# Designing a minibinder against a TetR-type protein

A tyrosine on one of the target's helices was the most distinctive residue of this binding site, offering both an aromatic ring for packing and a hydroxyl for hydrogen bonding. The target was an HTH tetR-type domain-containing protein, and the binder was an 85-residue minibinder. Every structure and binding outcome here was predicted computationally, and none was measured in an experiment.

Target sequence: MSTSESTAERLIESTRELLWERGYVGTSPKAILERSGAGQGSMYHHFKGKPDLALAAIRRTAEQMRATAEGVLRGPGTPYERIEAYLLRERDVLRGCPVGRLTMDPDVVASDELRAPVDETLDAIRELIAGIVEEGKEQGQFASRLDGEEIAAAILATVQGGYVLARASGSPTAFDAGVRGLLSLLAPR

Starting binder sequence: QNYREITPELRAALLKDIDEFLDQVDGLSENEKNMFRDIAISFYAEPGDGSDEEAEDLRDQLKPLSEDDQERGVKFLFKLRRKYQ

Predicted complex (target, then binder):
């Protein structure tokens, strides 16, 4: 492996971790270089600056989130069981959503380019969940009155709100309670 | 955290001032200019106390610029932070 390729990967991974820990505005060029062990010249050789590197890091995180969600949602079981598996999957709840701080970061909110990978990934997951809800309605597992798009939005909001409440309390308990509550509302009759 | 918000309009104004400064500094590569822009935006956004330690940290970040350009850069960055409060 060439030193350039290895350095670019260290920069992206370090930036991905810092974005998760500190958000976009809190991820300084200095912090990236310290975390990655890369030299100043090397960072700017590979990337046009923080926005360019952050975009690469956000895309990688978004791709990983989508792959994890699709793996669970397209797994075995009934529509209800697949949604249950998605909601109950292992998460680092107190660390939070990998992109959660970014959705509230003023610089990211102001940038269509930085938002796009996050938005596209959440849309893809929402669409997949909505389809599973509609499949469950056809199989008699979910009430026919439910709208798949609205339920998918509620499922994603529950997960995101769960991260917020867990962080506020310092415990995963609120996350777990929210997810179990939603599953109870969705459970087959 | 006490980070300053940077709206698109403010970012454009900051970058305009930064680019005017960079136009006055001879011999910088495009990579060095990109480095300076990143440092300037990050410094503007962060809370700071104006201490000698903060100034020395900025000078360290501005390597590989010449020592004269480091000094001019540090002075400019503190002025920039004050201008848009």
């Amino acid at each position: 492996m060439s030193t350039s390729e290895s350095t670019a990967e260290r920069l992206i991974e370090s930036t991905r971790e810092l974005l998760w820990e500190r958000g976009y505005v809190g991820t300084s060029p200095k912090a990236i270089l310290e975390r990655s062990g890369a030299g100043q010249g090397s960072m700017y050789h590979h990337f046009k600056g923080k926005p360019d590197l952050a975009l690469a890091a956000i895309r990688r995180t978004a791709e990983q989130m989508r792959a994890t969600a699709e793996g669970v949602l397209r797994g075995p079981g009934t529509p209800y069981e697949r949604i249950e598996a998605y909601l109950l999957r292992e998460r680092d709840v107190l660390r939070g959503c990998p992109v959660g701080r970014l959705t509230m970061d003023p610089d990211v909110v102001a940038s269509d380019e930085l938002r796009a990978p996050v938005d596209e990934t959440l849309d893809a997951i929402r669409e997949l969940i909505a389809g599973i809800v509609e499949e469950g309605k056809e199989q008699g597992q979910f009430a026919s009155r439910l709208d798949g798009e609205e339920i998918a939005a509620a499922i994603l909001a529950t997960v995101q709100g769960g991260y917020v409440l867990a962080r506020a309390s310092g415990s995963p308990t609120a996350f777990d309670a929210g997810v179990r509550g939603l599953l109870s509302l969705l459970a087959p009759r | 955290q006490n980070y300053r918000e940077i709206t698109p309009e403010l970012r454009a104004a900051l970058l305009k001032d930064i680019d005017e400064f960079l136009d006055q500094v001879d011999g910088l590569s495009e990579n060095e200019k990109n480095m300076f822009r990143d440092i300037a935006i990050s410094f503007y956004a962060e809370p700071g106390d104006g201490s000698d330690e903060e100034a020395e940290d900025l000078r360290d970040q501005l390597k590989p610029l010449s020592e004269d350009d480091q000094e001019r850069g540090v002075k400019f960055l503190f002025k920039l932070r004050r201008k848009y409060q």

Each mutation was made in the binder, on the best design so far, which at first was the starting design.

## 1. Aspartate 38 to valine

Asp38, on the binder's second helix, lay against target Pro29, Tyr44, Gly49 and Lys50, hydrogen bonding to Tyr44 and the Lys50 backbone. Carrying valine, the design was predicted to bind far more weakly than the starting design. No reliable bound arrangement emerged, possibly because valine's side chain cannot make either hydrogen bond.

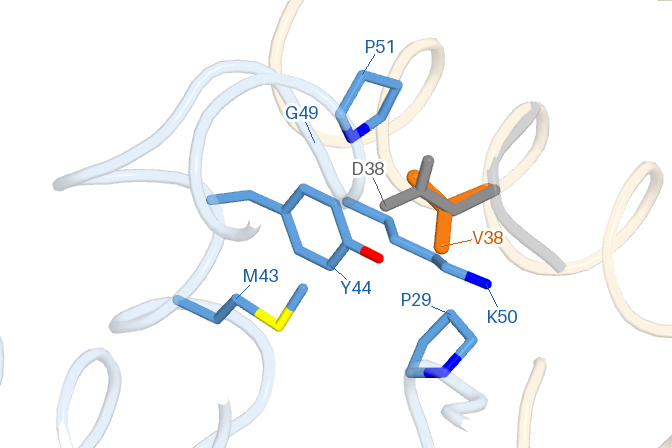
Aspartate 38 (gray) to valine (orange), overlaid on the earlier design's pose, with target residues including Pro29, Tyr44 and Lys50 in blue. Throughout, dashed lines are the polar contacts of just the one model drawn; the text goes by what most predictions agree on, which may be fewer bonds.

## 2. Glutamine 61 to serine

Gln61, on the third helix, made a backbone hydrogen bond with target Gln40. Serine made the predicted binding looser. That bond survived, but the salt bridge between binder Asp57 and target Lys30 disappeared, suggesting that glutamine helped support the neighboring charge pair.

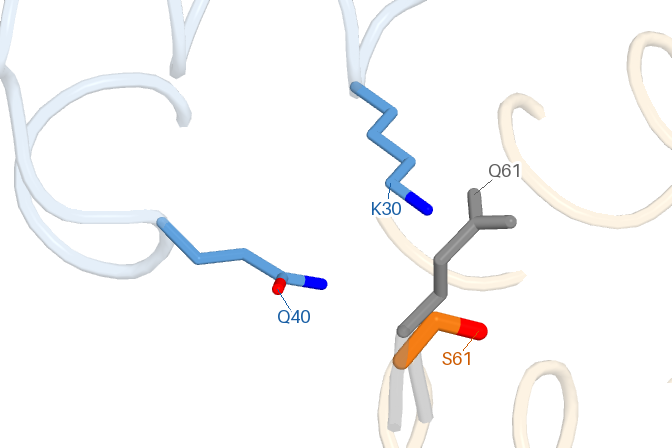
Glutamine 61 to serine, with target Lys30 and Gln40.

## 3. Lysine 63 to isoleucine

Lys63 sat in a binder loop and had no lasting contact with the target. When binding was modelled for the isoleucine design, the result was a loss. Isoleucine found no steady partner either, so the contacts did not explain it.

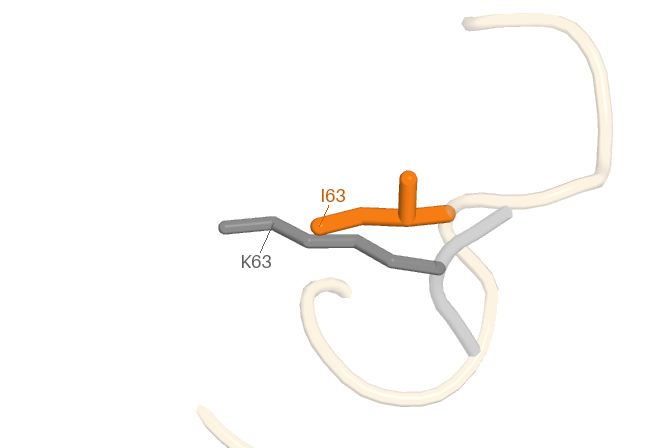
Lysine 63 to isoleucine, with no target residue near enough to draw.

## 4. Methionine 35 to threonine

Met35, on the second helix, rested against target Gln40 and Tyr44. With threonine, the binder was expected to be far weaker than the best design so far. It could not be placed on the target with confidence. A short, polar side chain probably could not replace methionine's long nonpolar reach.

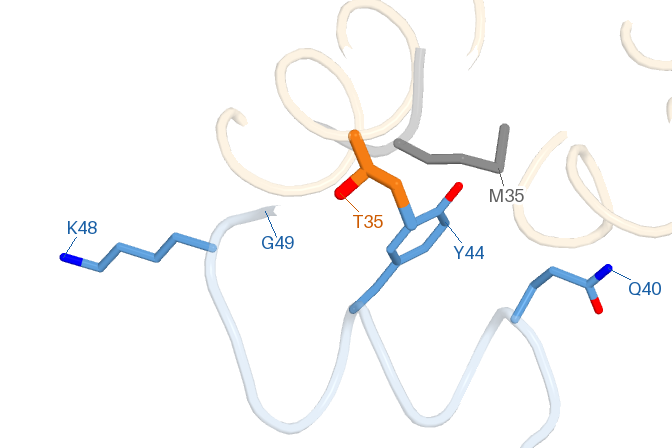
Methionine 35 to threonine, with target Gln40, Tyr44, Lys48 and Gly49.

## 5. Tyrosine 3 to glutamate

Tyr3, in a loop near the binder's amino terminus, covered target Val25 and Gly26. Glutamate loosened the computed binding. It touched only Val25, and binder Asn34 lost its hydrogen bond to the backbone of target Lys48. This uncharged patch seemed to suit a broad ring better than a carboxylate.

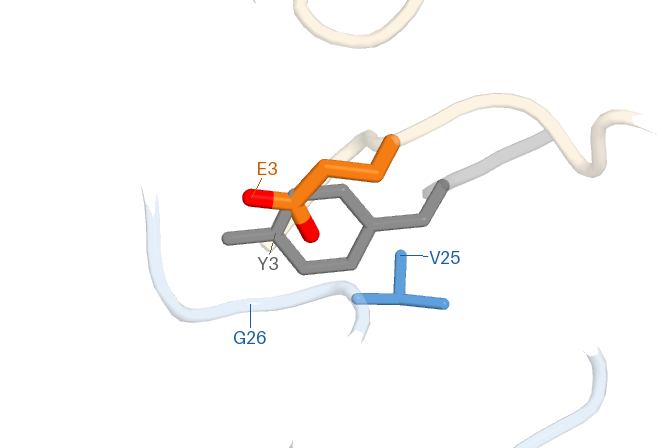
Tyrosine 3 to glutamate, with target Val25 and Gly26.

## 6. Glutamate 5 to aspartate

Glu5, in the same loop, touched target Pro106. Predicted binding for the aspartate design came out about level with the best design so far, and the mutation was not kept. The shorter acid still reached Pro106, perhaps explaining the tie, while binder Pro64 gained a contact with target Gln40.

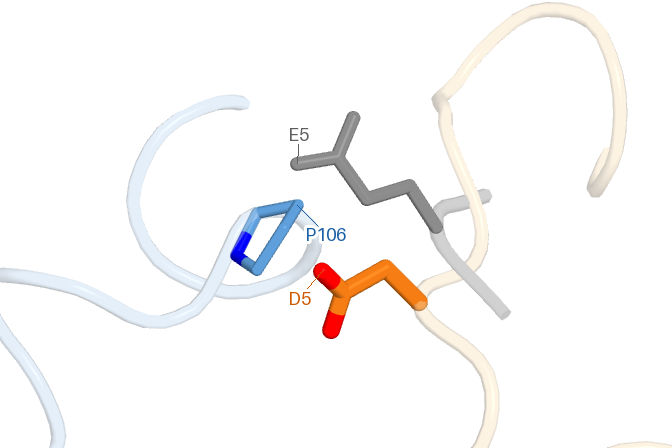
Glutamate 5 to aspartate, with target Pro106.

## 7. Glutamate 5 to valine

This mutation removed the charge of binder Glu5 beside target Pro106. Carrying valine, the design was predicted to bind about as before and was set aside. Valine had no steady target contact, and binder Pro64 again met target Gln40. The Pro106 contact apparently contributed little.

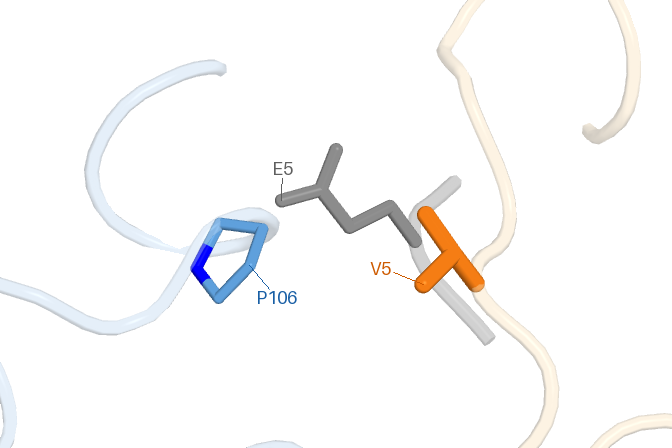
Glutamate 5 to valine, with target Pro106.

## 8. Methionine 35 to tryptophan

Binder Met35, lying against target Gln40 and Tyr44, was exchanged for the largest aromatic residue. Tryptophan made the predicted binding far tighter, and this became the best design so far.

Trp35 contacted target Pro29, Met43, Tyr44, Gly49, Lys50 and Leu53 and hydrogen bonded to the Phe47 backbone. An indole combines a broad nonpolar face with an NH donor, so it probably filled a pocket that methionine had largely left open and threonine could not reach.

The surroundings shifted too. Binder Ile39 took over from Asp38 against target Pro29, binder Ser42 met target Ser28, and binder Asn31 moved its packing from target Tyr44 to Lys48. Binder Pro8 left target Ala110.

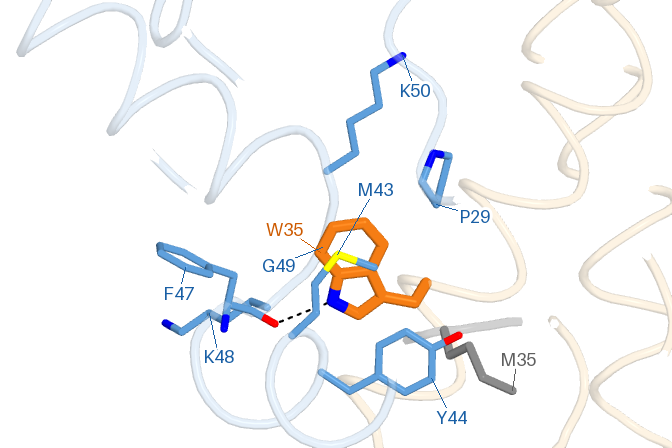
Methionine 35 to tryptophan, with target residues including Pro29, Met43, Tyr44 and Phe47.

## 9. Asparagine 31 to aspartate

Asn31, on the second helix, now hydrogen bonded to the backbone of target Tyr44 and leaned on target Lys48. Modelling the aspartate design gave a large loss in binding relative to the Trp35 design. Asp31 kept the Lys48 contact, which binder Trp35 also picked up, but lost the hydrogen bond. A likely reason was that a carboxylate, unlike an amide, cannot donate to a backbone carbonyl.

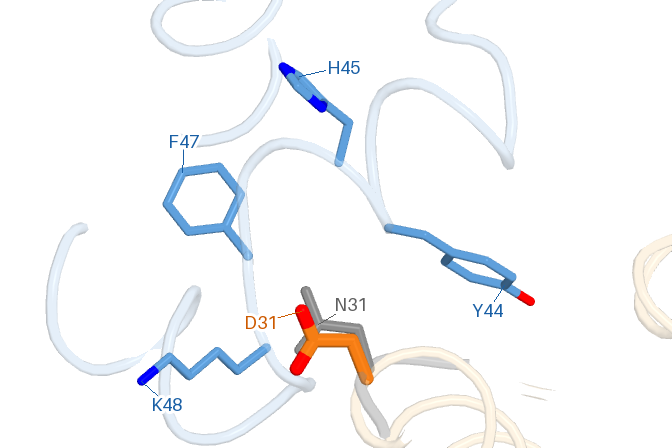
Asparagine 31 to aspartate, with target Tyr44, His45, Phe47 and Lys48.

## 10. Glutamate 46 to lysine

Glu46, in a binder loop, hydrogen bonded to target Ser28. With lysine, the binder was expected to be much like the best design so far, and glutamate stayed. Lys46 made no regular target contact, so the bond appeared dispensable.

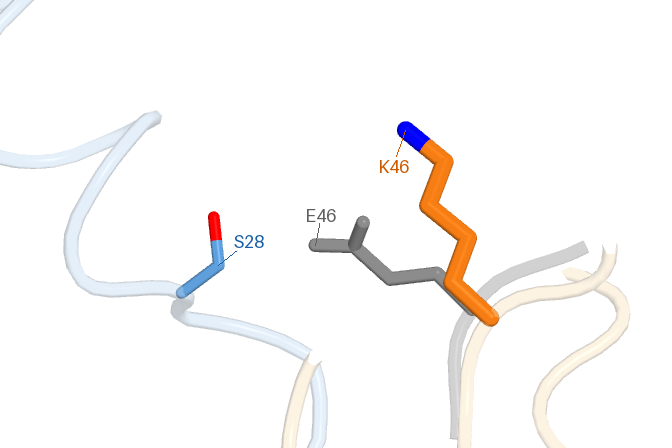
Glutamate 46 to lysine, with target Ser28.

## 11. Serine 42 to glycine

Ser42, on the second helix, sat against target Ser28. Glycine made the modelled binding looser. The contact vanished with the side chain, and glycine's flexibility may also have destabilized the helix.

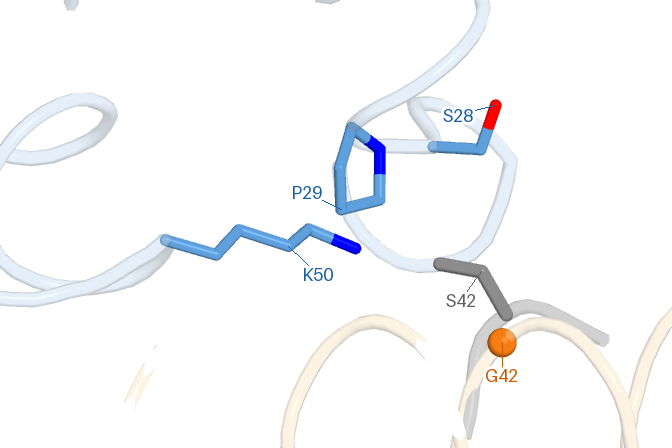
Serine 42 to glycine, with target Ser28, Pro29 and Lys50.

## 12. Glutamate 46 to glutamine

Binder Glu46, the hydrogen bond partner of target Ser28, became a neutral amide. The computed result was near parity in binding, and the mutation was not adopted. Gln46 had no steady partner, while binder Tyr3 gained a hydrogen bond to the backbone of target Gly26. As with lysine, position 46 seemed to matter little.

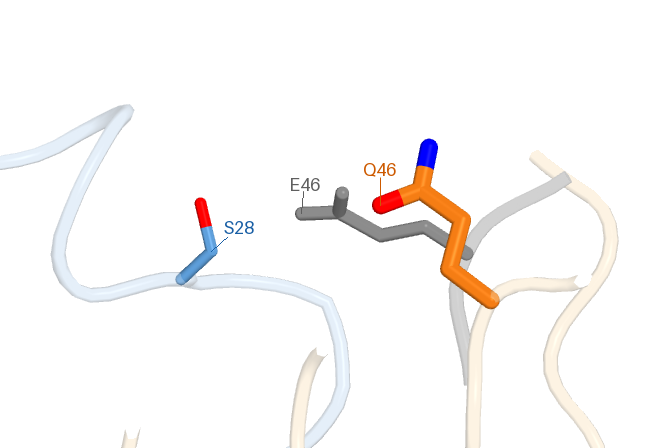
Glutamate 46 to glutamine, with target Ser28.

## 13. Aspartate 38 to glutamate

Binder Asp38 now touched target Lys50 and hydrogen bonded to its backbone. Carrying glutamate, the design was predicted to be a weaker binder. Glu38 still touched Lys50 but lost the bond. Since the charge was unchanged, the extra methylene probably put the carboxylate out of position.

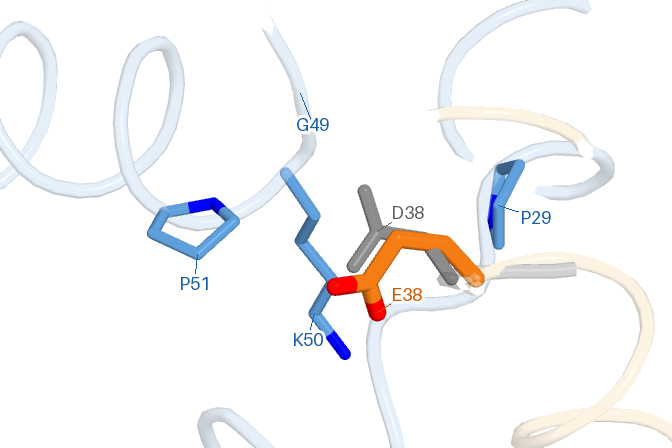
Aspartate 38 to glutamate, with target Pro29, Gly49, Lys50 and Pro51.

## 14. Proline 64 to phenylalanine

Pro64, in a binder loop, lay against target Tyr44. Phenylalanine tightened the predicted binding and was carried forward with Trp35. Phe64 had the same partner, so the gain may have come from better packing between two aromatic rings, or from freeing the loop of proline's constraint.

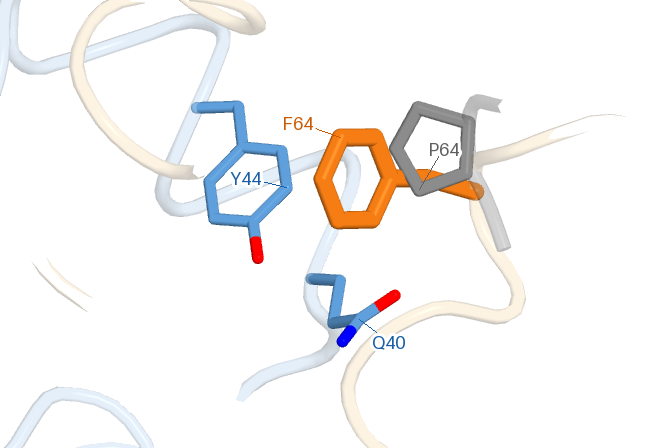
Proline 64 to phenylalanine, with target Gln40 and Tyr44.

## 15. Asparagine 31 to glutamine

Binder Asn31 still bonded to the backbone of target Tyr44 and touched target Lys48. Binding computed for the glutamine design showed a loss relative to the best design so far. Gln31 kept both interactions and added a bond to the backbone of target Phe47. Hydrogen bonds also appeared from binder Glu46 to target Ser28 and from binder Asp60 to target Gln40. These contacts did not explain the loss, though the longer amide may have fitted with strain.

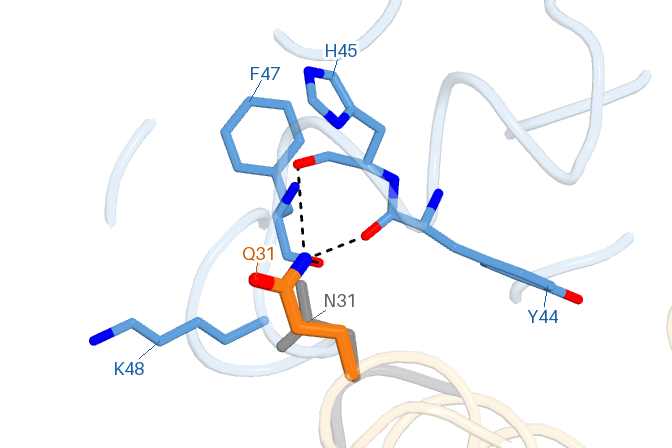
Asparagine 31 to glutamine, with target Tyr44, His45, Phe47 and Lys48.

## 16. Aspartate 38 to tryptophan

Binder Asp38 continued to hold the backbone of target Lys50. With tryptophan here, the binder was expected to be far weaker. Trp38 spread across target Ser28, Pro29, Ile32, Gly49 and Lys50 and bonded to the Thr27 backbone instead. Binder Asp60 and Gln61 gained backbone hydrogen bonds, but binder Tyr3 lost target Val25 and binder Trp35 lost target Lys50. As with valine and glutamate, giving up aspartate's hydrogen bond was the likely cost, perhaps compounded by bulk.

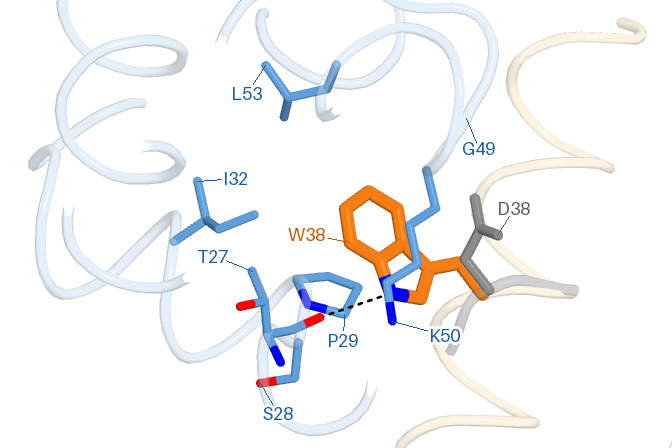
Aspartate 38 to tryptophan, with target residues including Thr27, Pro29, Ile32 and Lys50.

## 17. Alanine 45 to arginine

Ala45, at the end of the second helix, only grazed target Val25. Arginine made the modelled binding tighter and joined Trp35 and Phe64 in the best design so far. Arg45 lay along Val25 and formed a salt bridge with target Asp107. Its hydrocarbon stem and charged tip probably suited a nonpolar patch beside an acid.

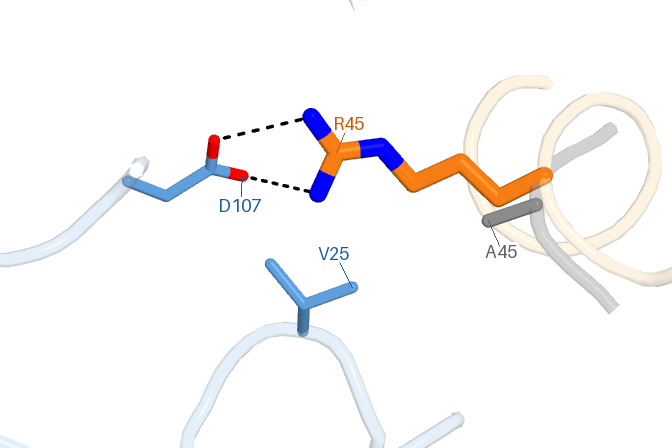
Alanine 45 to arginine, with target Val25 and Asp107.

## 18. Aspartate 60 to glutamate

Asp60, on the third helix, scarcely reached target Gln40. Predicted binding for the glutamate design was about equal to that of the best design so far, so aspartate stayed. Glu60 made a backbone hydrogen bond with Gln40, and binder Asn34 settled against target Lys48, apparently to little effect.

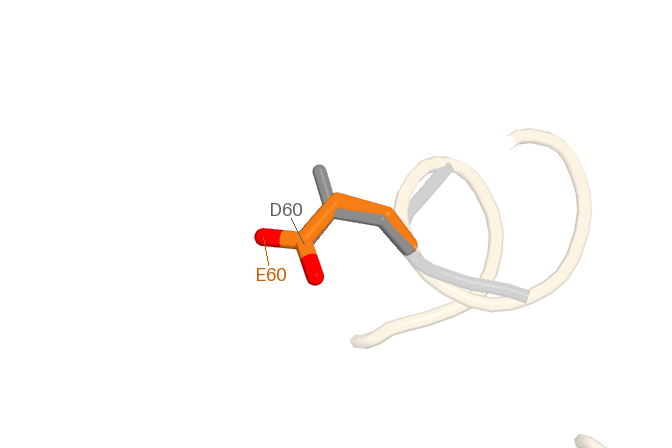
Aspartate 60 to glutamate, with no target residue near enough to draw.

## What the target wanted from a binder

The best design overall was design 17, combining methionine 35 to tryptophan, proline 64 to phenylalanine and alanine 45 to arginine. It was predicted to bind far better than the starting design, with a confidently modelled interface.

Final binder sequence: QNYREITPELRAALLKDIDEFLDQVDGLSENEKNWFRDIAISFYREPGDGSDEEAEDLRDQLKFLSEDDQERGVKFLFKLRRKYQ

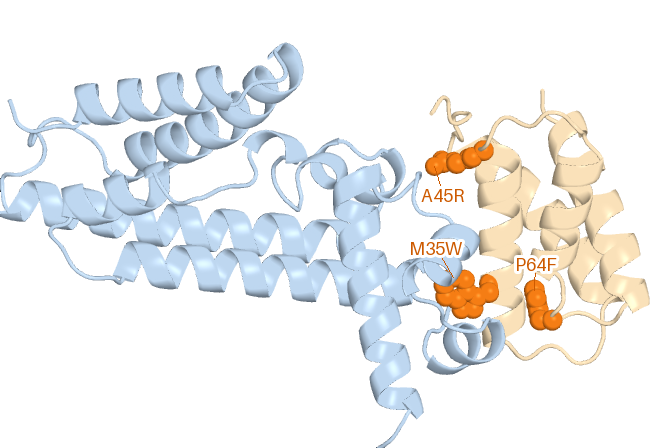
The final complex, with the target pale blue, the binder pale orange and the mutated side chains Trp35, Arg45 and Phe64 as orange spheres.

The predictions favored binder aromatics around target Tyr44: tryptophan at 35, reaching target Pro29, Met43 and Leu53, and phenylalanine at 64. They favored short polar side chains, binder Asn31 and Asp38, for bonding to the target backbone. Near target Val25, they preferred binder Tyr3 to an acid and Arg45 to alanine. Salt bridges joined binder Arg11 and Arg45 to target Asp107, and binder Asp57 to target Lys30, although Arg11 and Asp57 were never mutated.

Binder positions 5, 46 and 60 tolerated the changes tried. The predictions disfavored threonine at 35, glycine at 42, serine at 61, isoleucine at 63 and every replacement tried at 31 and 38, where a precise fit appeared to matter more than added contacts.